# Editing a nanobody against a SnoaL-like protein

The target was a SnoaL-like domain-containing protein from Flavobacteriales, possibly one domain of a longer chain.

Target sequence: MNLPVIILELLKAQADFDSKAYSECFSDTALVYDENEIHKGPDEIMKWNEKTNKMYQTQLEVLEFATSNTTNILTTKGTGTFEGSPIVLKYHFELKDGKINSLKITA

Starting nanobody (VHH): QVQLVESGGGLVQPGGRLRLSCAASGFTFSRRVMQWYRQSPGTERELVAAINAAGSATDYGDSVKGRFTISRDNAKTTVYLEMNSLKPEDTATYYCSAKSLFTEYWGRGTQVTVSS

Structure prediction before any mutation:
């Protein structure tokens, strides 16, 4: 398995529910697209992650990682307190200078 | 069919109190995050409060922390918003929302007006 270091750091932060560490994985101009919302920059991303951790307590199991050109797709099994758990979640990353510049989460 | 029906809105003086209720039916209430949003004319909806399915964790918008309390009663399929120390800035339509990943249901809203 060959995951970029920054994605490994993100997964560790999520497993620890550490929203500060989670947000530090993102560039200053990063965008997170989740559930028809857009979160801009580390401060908004941290607040979003804090809320979703409180609401859902999502744990991720890595199933697959695929790269092509600028697209990095991490396929996970997400388990949490949400209706429909467990669910397959796809994390679509764009990476820039060793940071996450864009993240879109889809089912 | 899904229904979310808000009640308890009205006109209140600054410093006053109100309690909003949202009665839910047509879905598994105990498995959804419940939220209150509000919107004034010319503004975007803003999150007021959220409570997880079990009722064990809550989150609040910065402008209402310490003044508003969200709670839920899963046996009655109802979510509440206790609003204390109301300010004119709290004047808005308040909407109940039931949320899971990628799905969200909305109520029609109830008006709260804080004015002398």
């Amino acid at each position: 398995m060959n995951l970029p270091v920054i994605i490994l750091e993100l997964l560790k932060a999520q497993a620890d529910f550490d929203s500060k560490a989670y947000s530090e994985c993102f560039s200053d101009t990063a965008l997170v697209y989740d559930e028809n919302e857009i979160h801009k920059g580390p401060d908004e991303i941290m607040k979003w992650n804090e809320k979703t951790n409180k609401m859902y307590q999502t744990q991720l199991e890595v199933l697959e990682f695929a790269t092509s050109n600028t697209t990095n797709i991490l396929t996970t099994k997400g388990t949490g307190t949400f209706e429909g758990s467990p669910i397959v979640l796809k994390y679509h990353f764009e990476l820039k200078d060793g940071k996450i510049n864009s993240l879109k989460i889809t089912a | 069919q899904v229904q979310l029906v808000e009640s308890g809105g009205g006109l209140v003086q600054p410093g006053g109190r109100l309690r909003l209720s949202c009665a839910a039916s047509g879905f598994t209430f105990s498995r959804r995050v419940m939220q209150w949003y509000r919107q004034s004319p010319g503004t975007e909806r803003e999150l007021v409060a959220a409570i997880n399915a079990a009722g064990s964790a809550t989150d609040y918008g910065d402008s209402v922390k310490g003044r508003f309390t969200i709670s839920r009663d899963n046996a009655k399929t109802t979510v509440y918003l206790e609003m204390n120390s109301l300010k004119p800035e709290d004047t808005a339509t308040y909407y109940c929302s039931a949320k899971s990943l990628f799905t969200e249901y909305w109520g029609r809203g109830t008006q709260v007006t804080v004015s002398s």

The site combined target helix residues (K47, K51, K54, M55, Y56) with strand and loop residues, both acidic (D34, E35, E37, E83) and hydrophobic (F82, I87, L89, I105, A107). Numbering is sequential along each chain and follows no antibody scheme. Every structure and effect on binding described here was computed, not measured.

## 1. R31K

The calculation favored R31K over the starting design. In CDR1, both arginine and lysine lay against target E83, so the edit kept the positive charge while shrinking the head group. Binder D59 also gained a contact with target K51, though the source of the benefit was unclear. This variant became the template, the best design so far and the base for further edits.

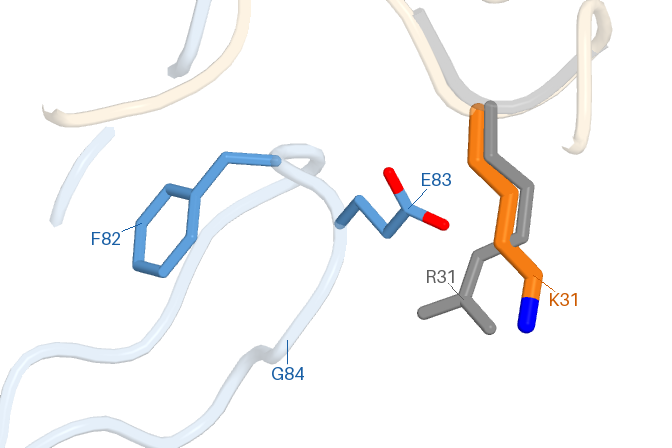
R31K beside target F82, E83 and G84, with the old side chain gray, the new one orange and target residues blue. Here and below, any dashes link polar atoms that lie close in one sampled model; the description keeps to bonds found in a majority of the models.

## 2. K31F, S100T and E104F

Together, K31F, S100T and E104F were strongly disfavored. In the template, binder K31 touched target E83, binder S100 hydrogen-bonded to that residue's backbone, and binder E104 had no stable partner. The variant could not be placed reliably on the target, and no single edit could be blamed.

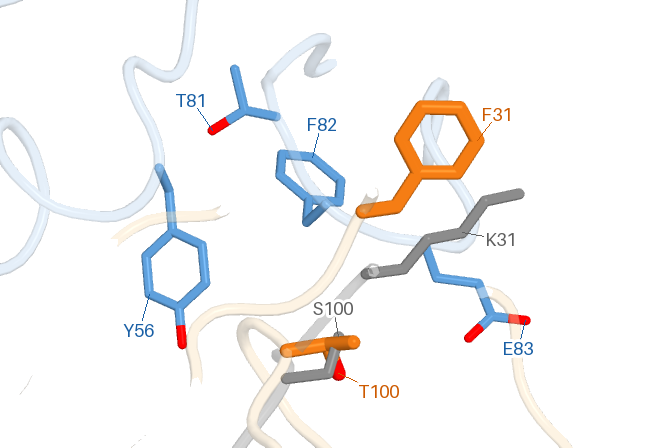
K31F and S100T with target Y56, T81, F82 and E83.

## 3. L47A

With L47A, the nanobody was expected to be a stronger binder, and the edit was kept. The framework leucine had rested against target K51, which alanine hardly reached. Elsewhere, the backbone of binder T58 gained a hydrogen bond to target K54, and binder D62 formed a salt bridge with target K47. Less bulk may have let the nanobody settle against the helix, outweighing a new like-charge approach between binder E104 and target E35.

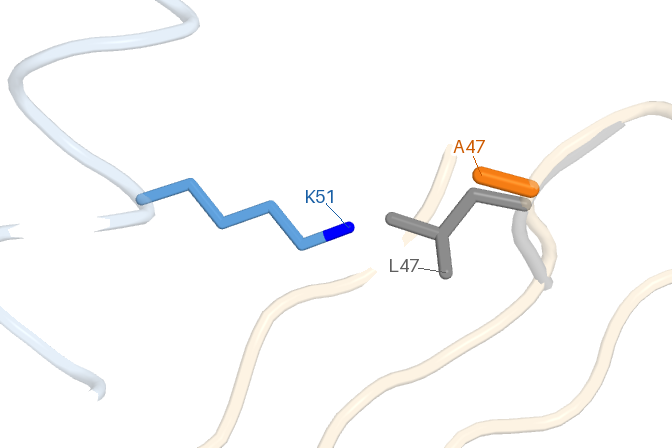
L47A next to target K51.

## 4. K31I

K31I gave a much weaker predicted binder. Isoleucine still contacted target E83, but lacked the complementary charge of lysine or arginine, a plausible reason for the drop. The hydrogen bond from binder T58 to target K54 also disappeared, while binder E104 gained one to target N36.

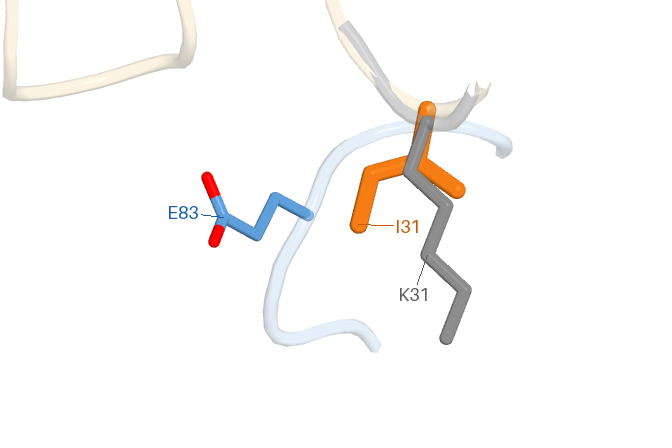
K31I next to target E83.

## 5. I51F, F102Y and T103I

The calculation heavily disfavored the combination of I51F, F102Y and T103I. Binder F102 had covered target I87, L89 and A107, while binder I51 and T103 only grazed target M55 and E35, respectively. No dependable binding arrangement emerged, leaving the cause unresolved.

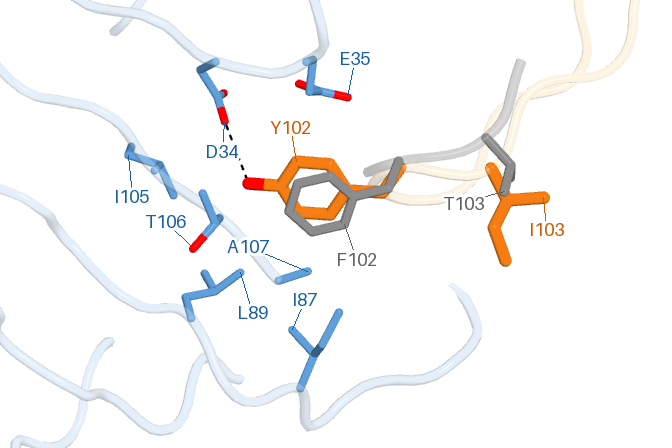
F102Y and T103I with target E35, I87, L89 and A107.

## 6. T103Y

On its own, T103Y was expected to weaken binding greatly. Both threonine and the much larger tyrosine made only marginal contact with target E35 from this CDR3 position, so the contacts did not explain the loss.

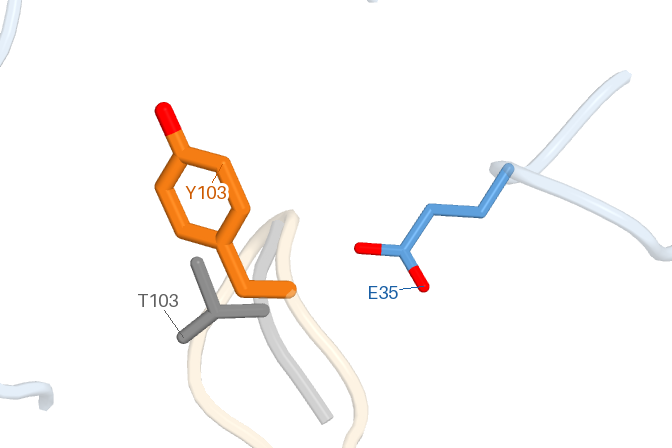
T103Y near target E35.

## 7. I51H, L101R and F102L

A variant carrying I51H, L101R and F102L was sharply disfavored and had no trustworthy modelled complex. Binder I51 had been peripheral, but L101 had nestled against target Y56 and F82, and binder F102 against the hydrophobic patch around target L89. Adding a charge and removing a ring could have spoiled this packing, although neither change was tested alone.

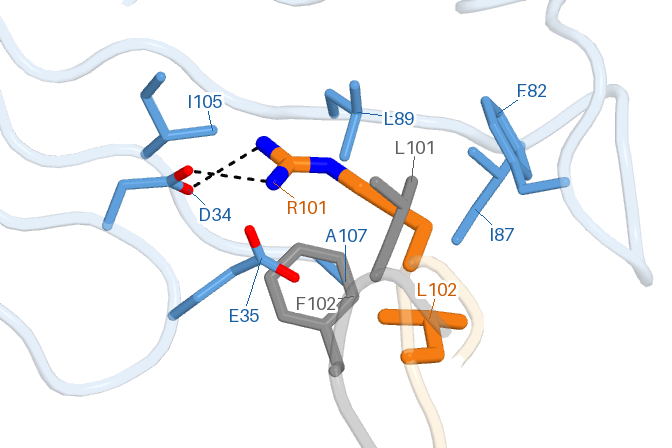
L101R and F102L with target E35, F82, I87 and L89.

## 8. R32Y, F102Y and E104R

R32Y, F102Y and E104R together yielded a weaker predicted binder. Binder Y32 replaced a salt bridge to target E83 with a hydrogen bond and packing. Binder Y102 kept target L89 and A107 but lost I87, and binder R104 removed the like-charge pairing with target E35 without finding a steady partner.

Hydrogen bonds and a salt bridge from binder Q35, T58 and D62 to the target helix were also lost. New contacts from binder N52, K99 and L101 apparently did not compensate.

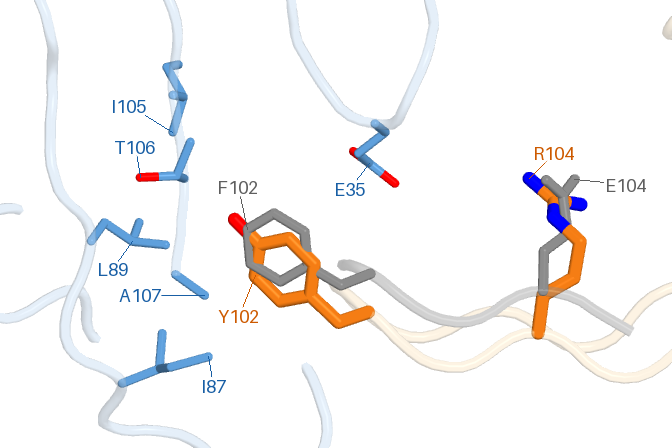
F102Y and E104R with target E35, I87, L89 and A107.

## 9. K99W

K99W was strongly disfavored by the calculation. The CDR3 lysine had formed a salt bridge with target E35, whereas the tryptophan variant could not be positioned with confidence. Lost charge, added bulk or both may have been responsible.

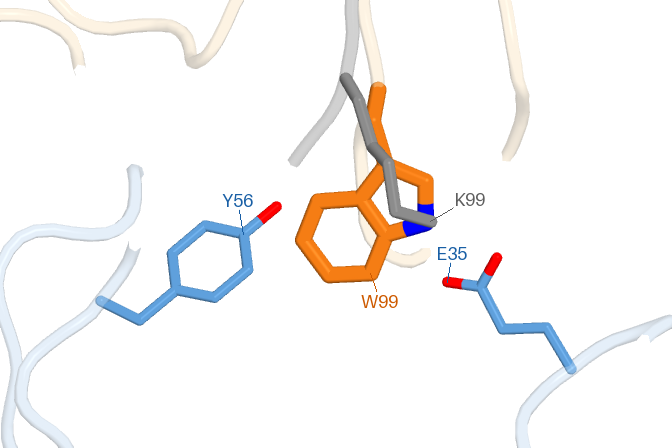
K99W laid onto the earlier design's pose, with target E35 and Y56.

## 10. F29Y, S56T and S100N

The calculation favored F29Y, S56T and S100N, and all three entered the template. Binder positions 29 and 56 had no lasting target contact before or after. Binder N100 preserved serine's hydrogen bond to the backbone of target E83 and added packing against that residue.

Meanwhile, the backbone of binder L101 gained a hydrogen bond to target Y56, and binder R32 lost its salt bridge to target E83. The benefit could not be assigned to any one edit.

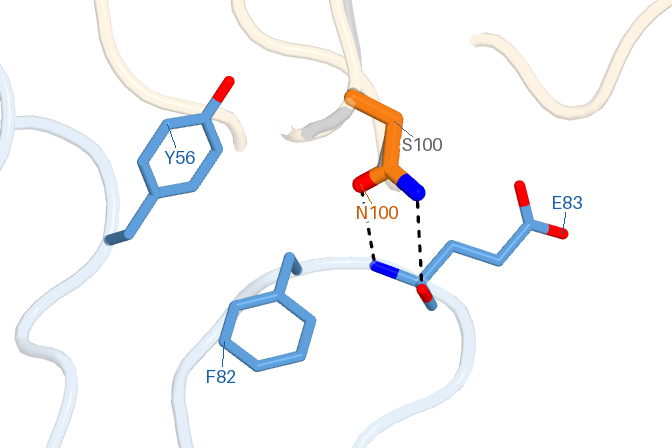
S100N with target Y56, F82 and E83.

## 11. R32W

R32W was expected to make a stronger binder and was carried forward. By now the arginine scarcely reached target E83, while tryptophan both lay against it and hydrogen-bonded to it. An indole offers a broad surface and an NH donor, which probably served better than a charge that was no longer paired.

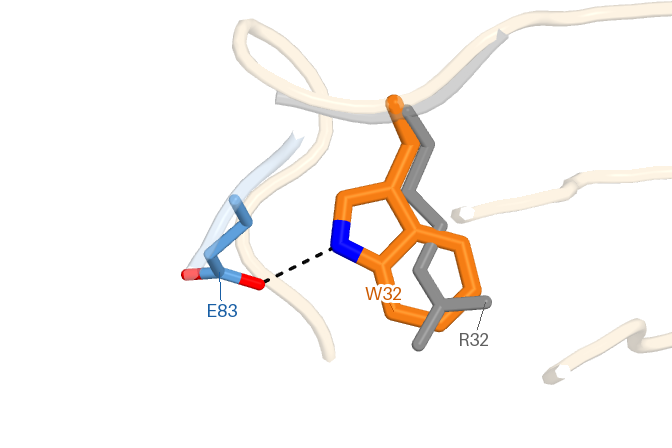
R32W beside target E83.

## 12. N52L

Predicted binding fell steeply with N52L. The CDR2 asparagine had sat against target M55, and the leucine variant found no reliable placement. Leucine might seem a natural neighbor for methionine, but the polar amide may have helped to shape the loop.

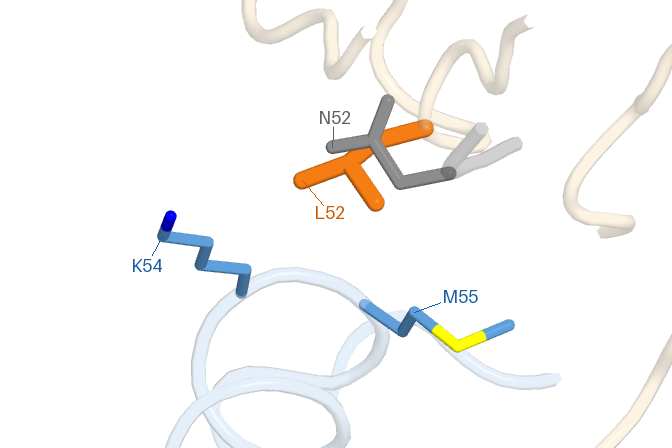
N52L with target K54 and M55.

## 13. N100R

N100R was disfavored by a wide margin. Arginine retained both the packing against target E83 and the hydrogen bond to its backbone, so the contacts offered no explanation. A nearby acid was evidently not enough to make a long, positive side chain suitable.

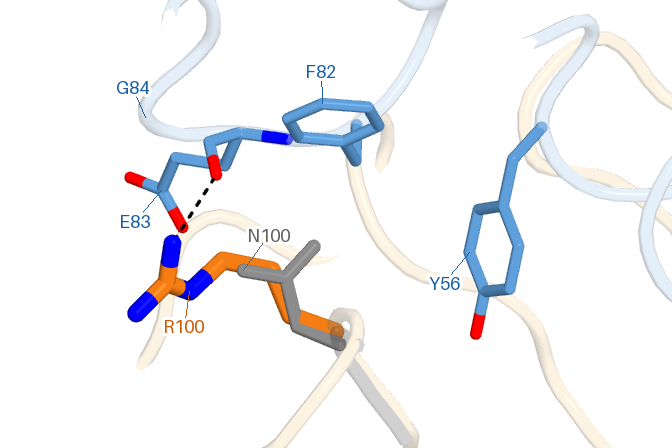
N100R with target Y56, F82, E83 and G84.

## 14. A47V

The calculation was essentially indifferent to A47V, so the template kept alanine. Valine likewise only brushed target K51, consistent with this framework position suiting side chains smaller than leucine.

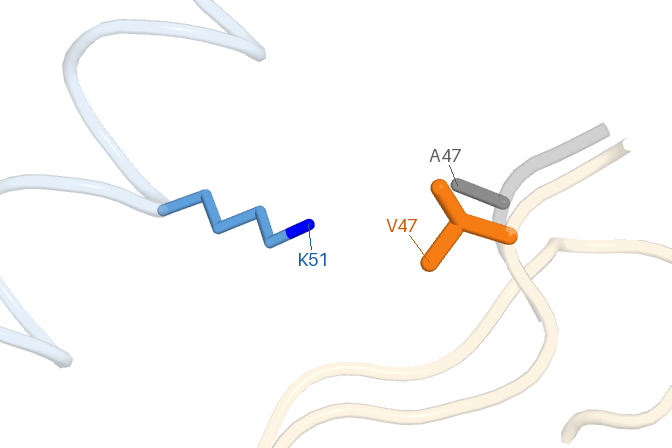
A47V next to target K51.

## 15. T28N, L101Y and F102W

Combining T28N, L101Y and F102W was expected to give a weaker binder. Binder N28 kept threonine's hydrogen bond to target E83 and added packing. Binder Y101 held on to target Y56 and F82 but exchanged I87 for E35, while binder W102 touched the same residues as phenylalanine had.

Binder K99 also gained packing and a salt bridge with target E35. The larger CDR3 side chains may have fitted less well despite these additions, but their effects were not isolated.

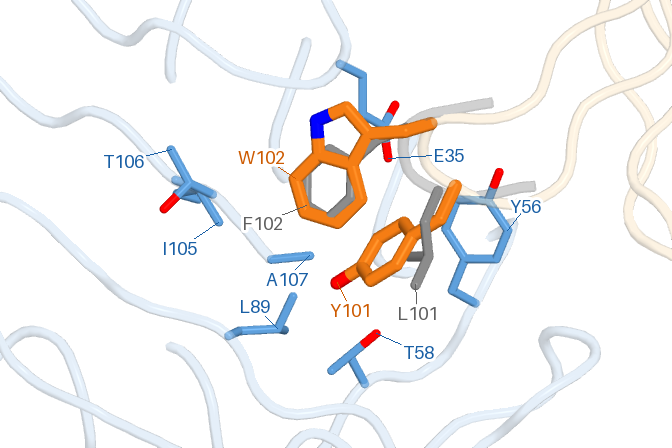
L101Y and F102W with target E35, Y56, L89 and I105.

## 16. I51W

I51W was heavily disfavored. Like isoleucine, tryptophan hardly met target M55. Binder N52 and A53 gained hydrogen bonds to the target helix backbone and A53 reached target T81, while binder D59 lost contact with target K51. Position 51 usually points into a nanobody's core, so the large ring may have distorted CDR2.

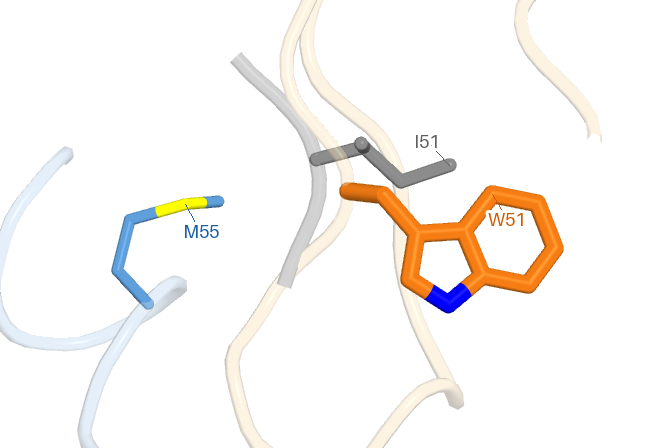
I51W near target M55.

## The final design and what this target wants

Variant 11 was the best overall and was expected to be a far stronger binder than the start. It carried F29Y, R31K, R32W, L47A, S56T and S100N, and its interface was predicted with confidence.

Final sequence: QVQLVESGGGLVQPGGRLRLSCAASGFTYSKWVMQWYRQSPGTEREAVAAINAAGTATDYGDSVKGRFTISRDNAKTTVYLEMNSLKPEDTATYYCSAKNLFTEYWGRGTQVTVSS

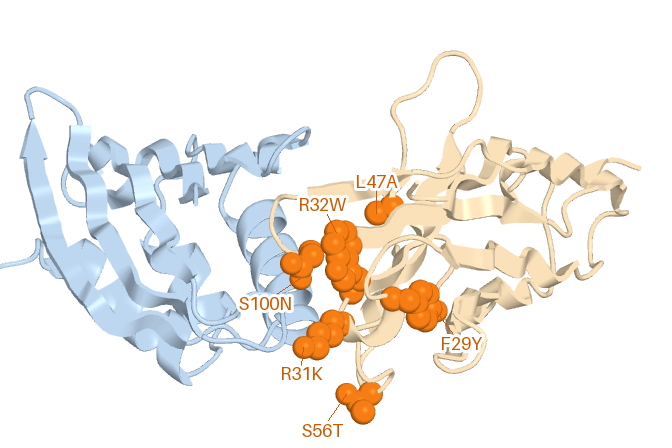
The final complex, with the target pale blue, the binder pale orange and side chains that differ from the start as orange spheres.

The predictions favored surrounding target E83 with hydrogen bonding and packing from binder T28, W32 and N100, plus a positive side chain at 31, preferably lysine. In CDR3, they favored keeping hydrophobic L101 against target Y56, F82 and I87, and binder F102 against target L89 and I105 to A107. Binder K99 supplied a charge for the neighboring acids, pairing with target D34 in the final model.

Along the target helix, the preferred design placed compact binder residues V33, A50 and N52 against target M55. Binder Q35, D59, D62 and the T58 backbone engaged the target's lysines, alongside a small side chain at binder position 47.

The single edits the predictions argued against were isoleucine at binder position 31, leucine at 52, arginine at 100, and large aromatics at 51, 99 or 103. Every variant that altered binder L101 or F102 was also disfavored, though always with other edits present.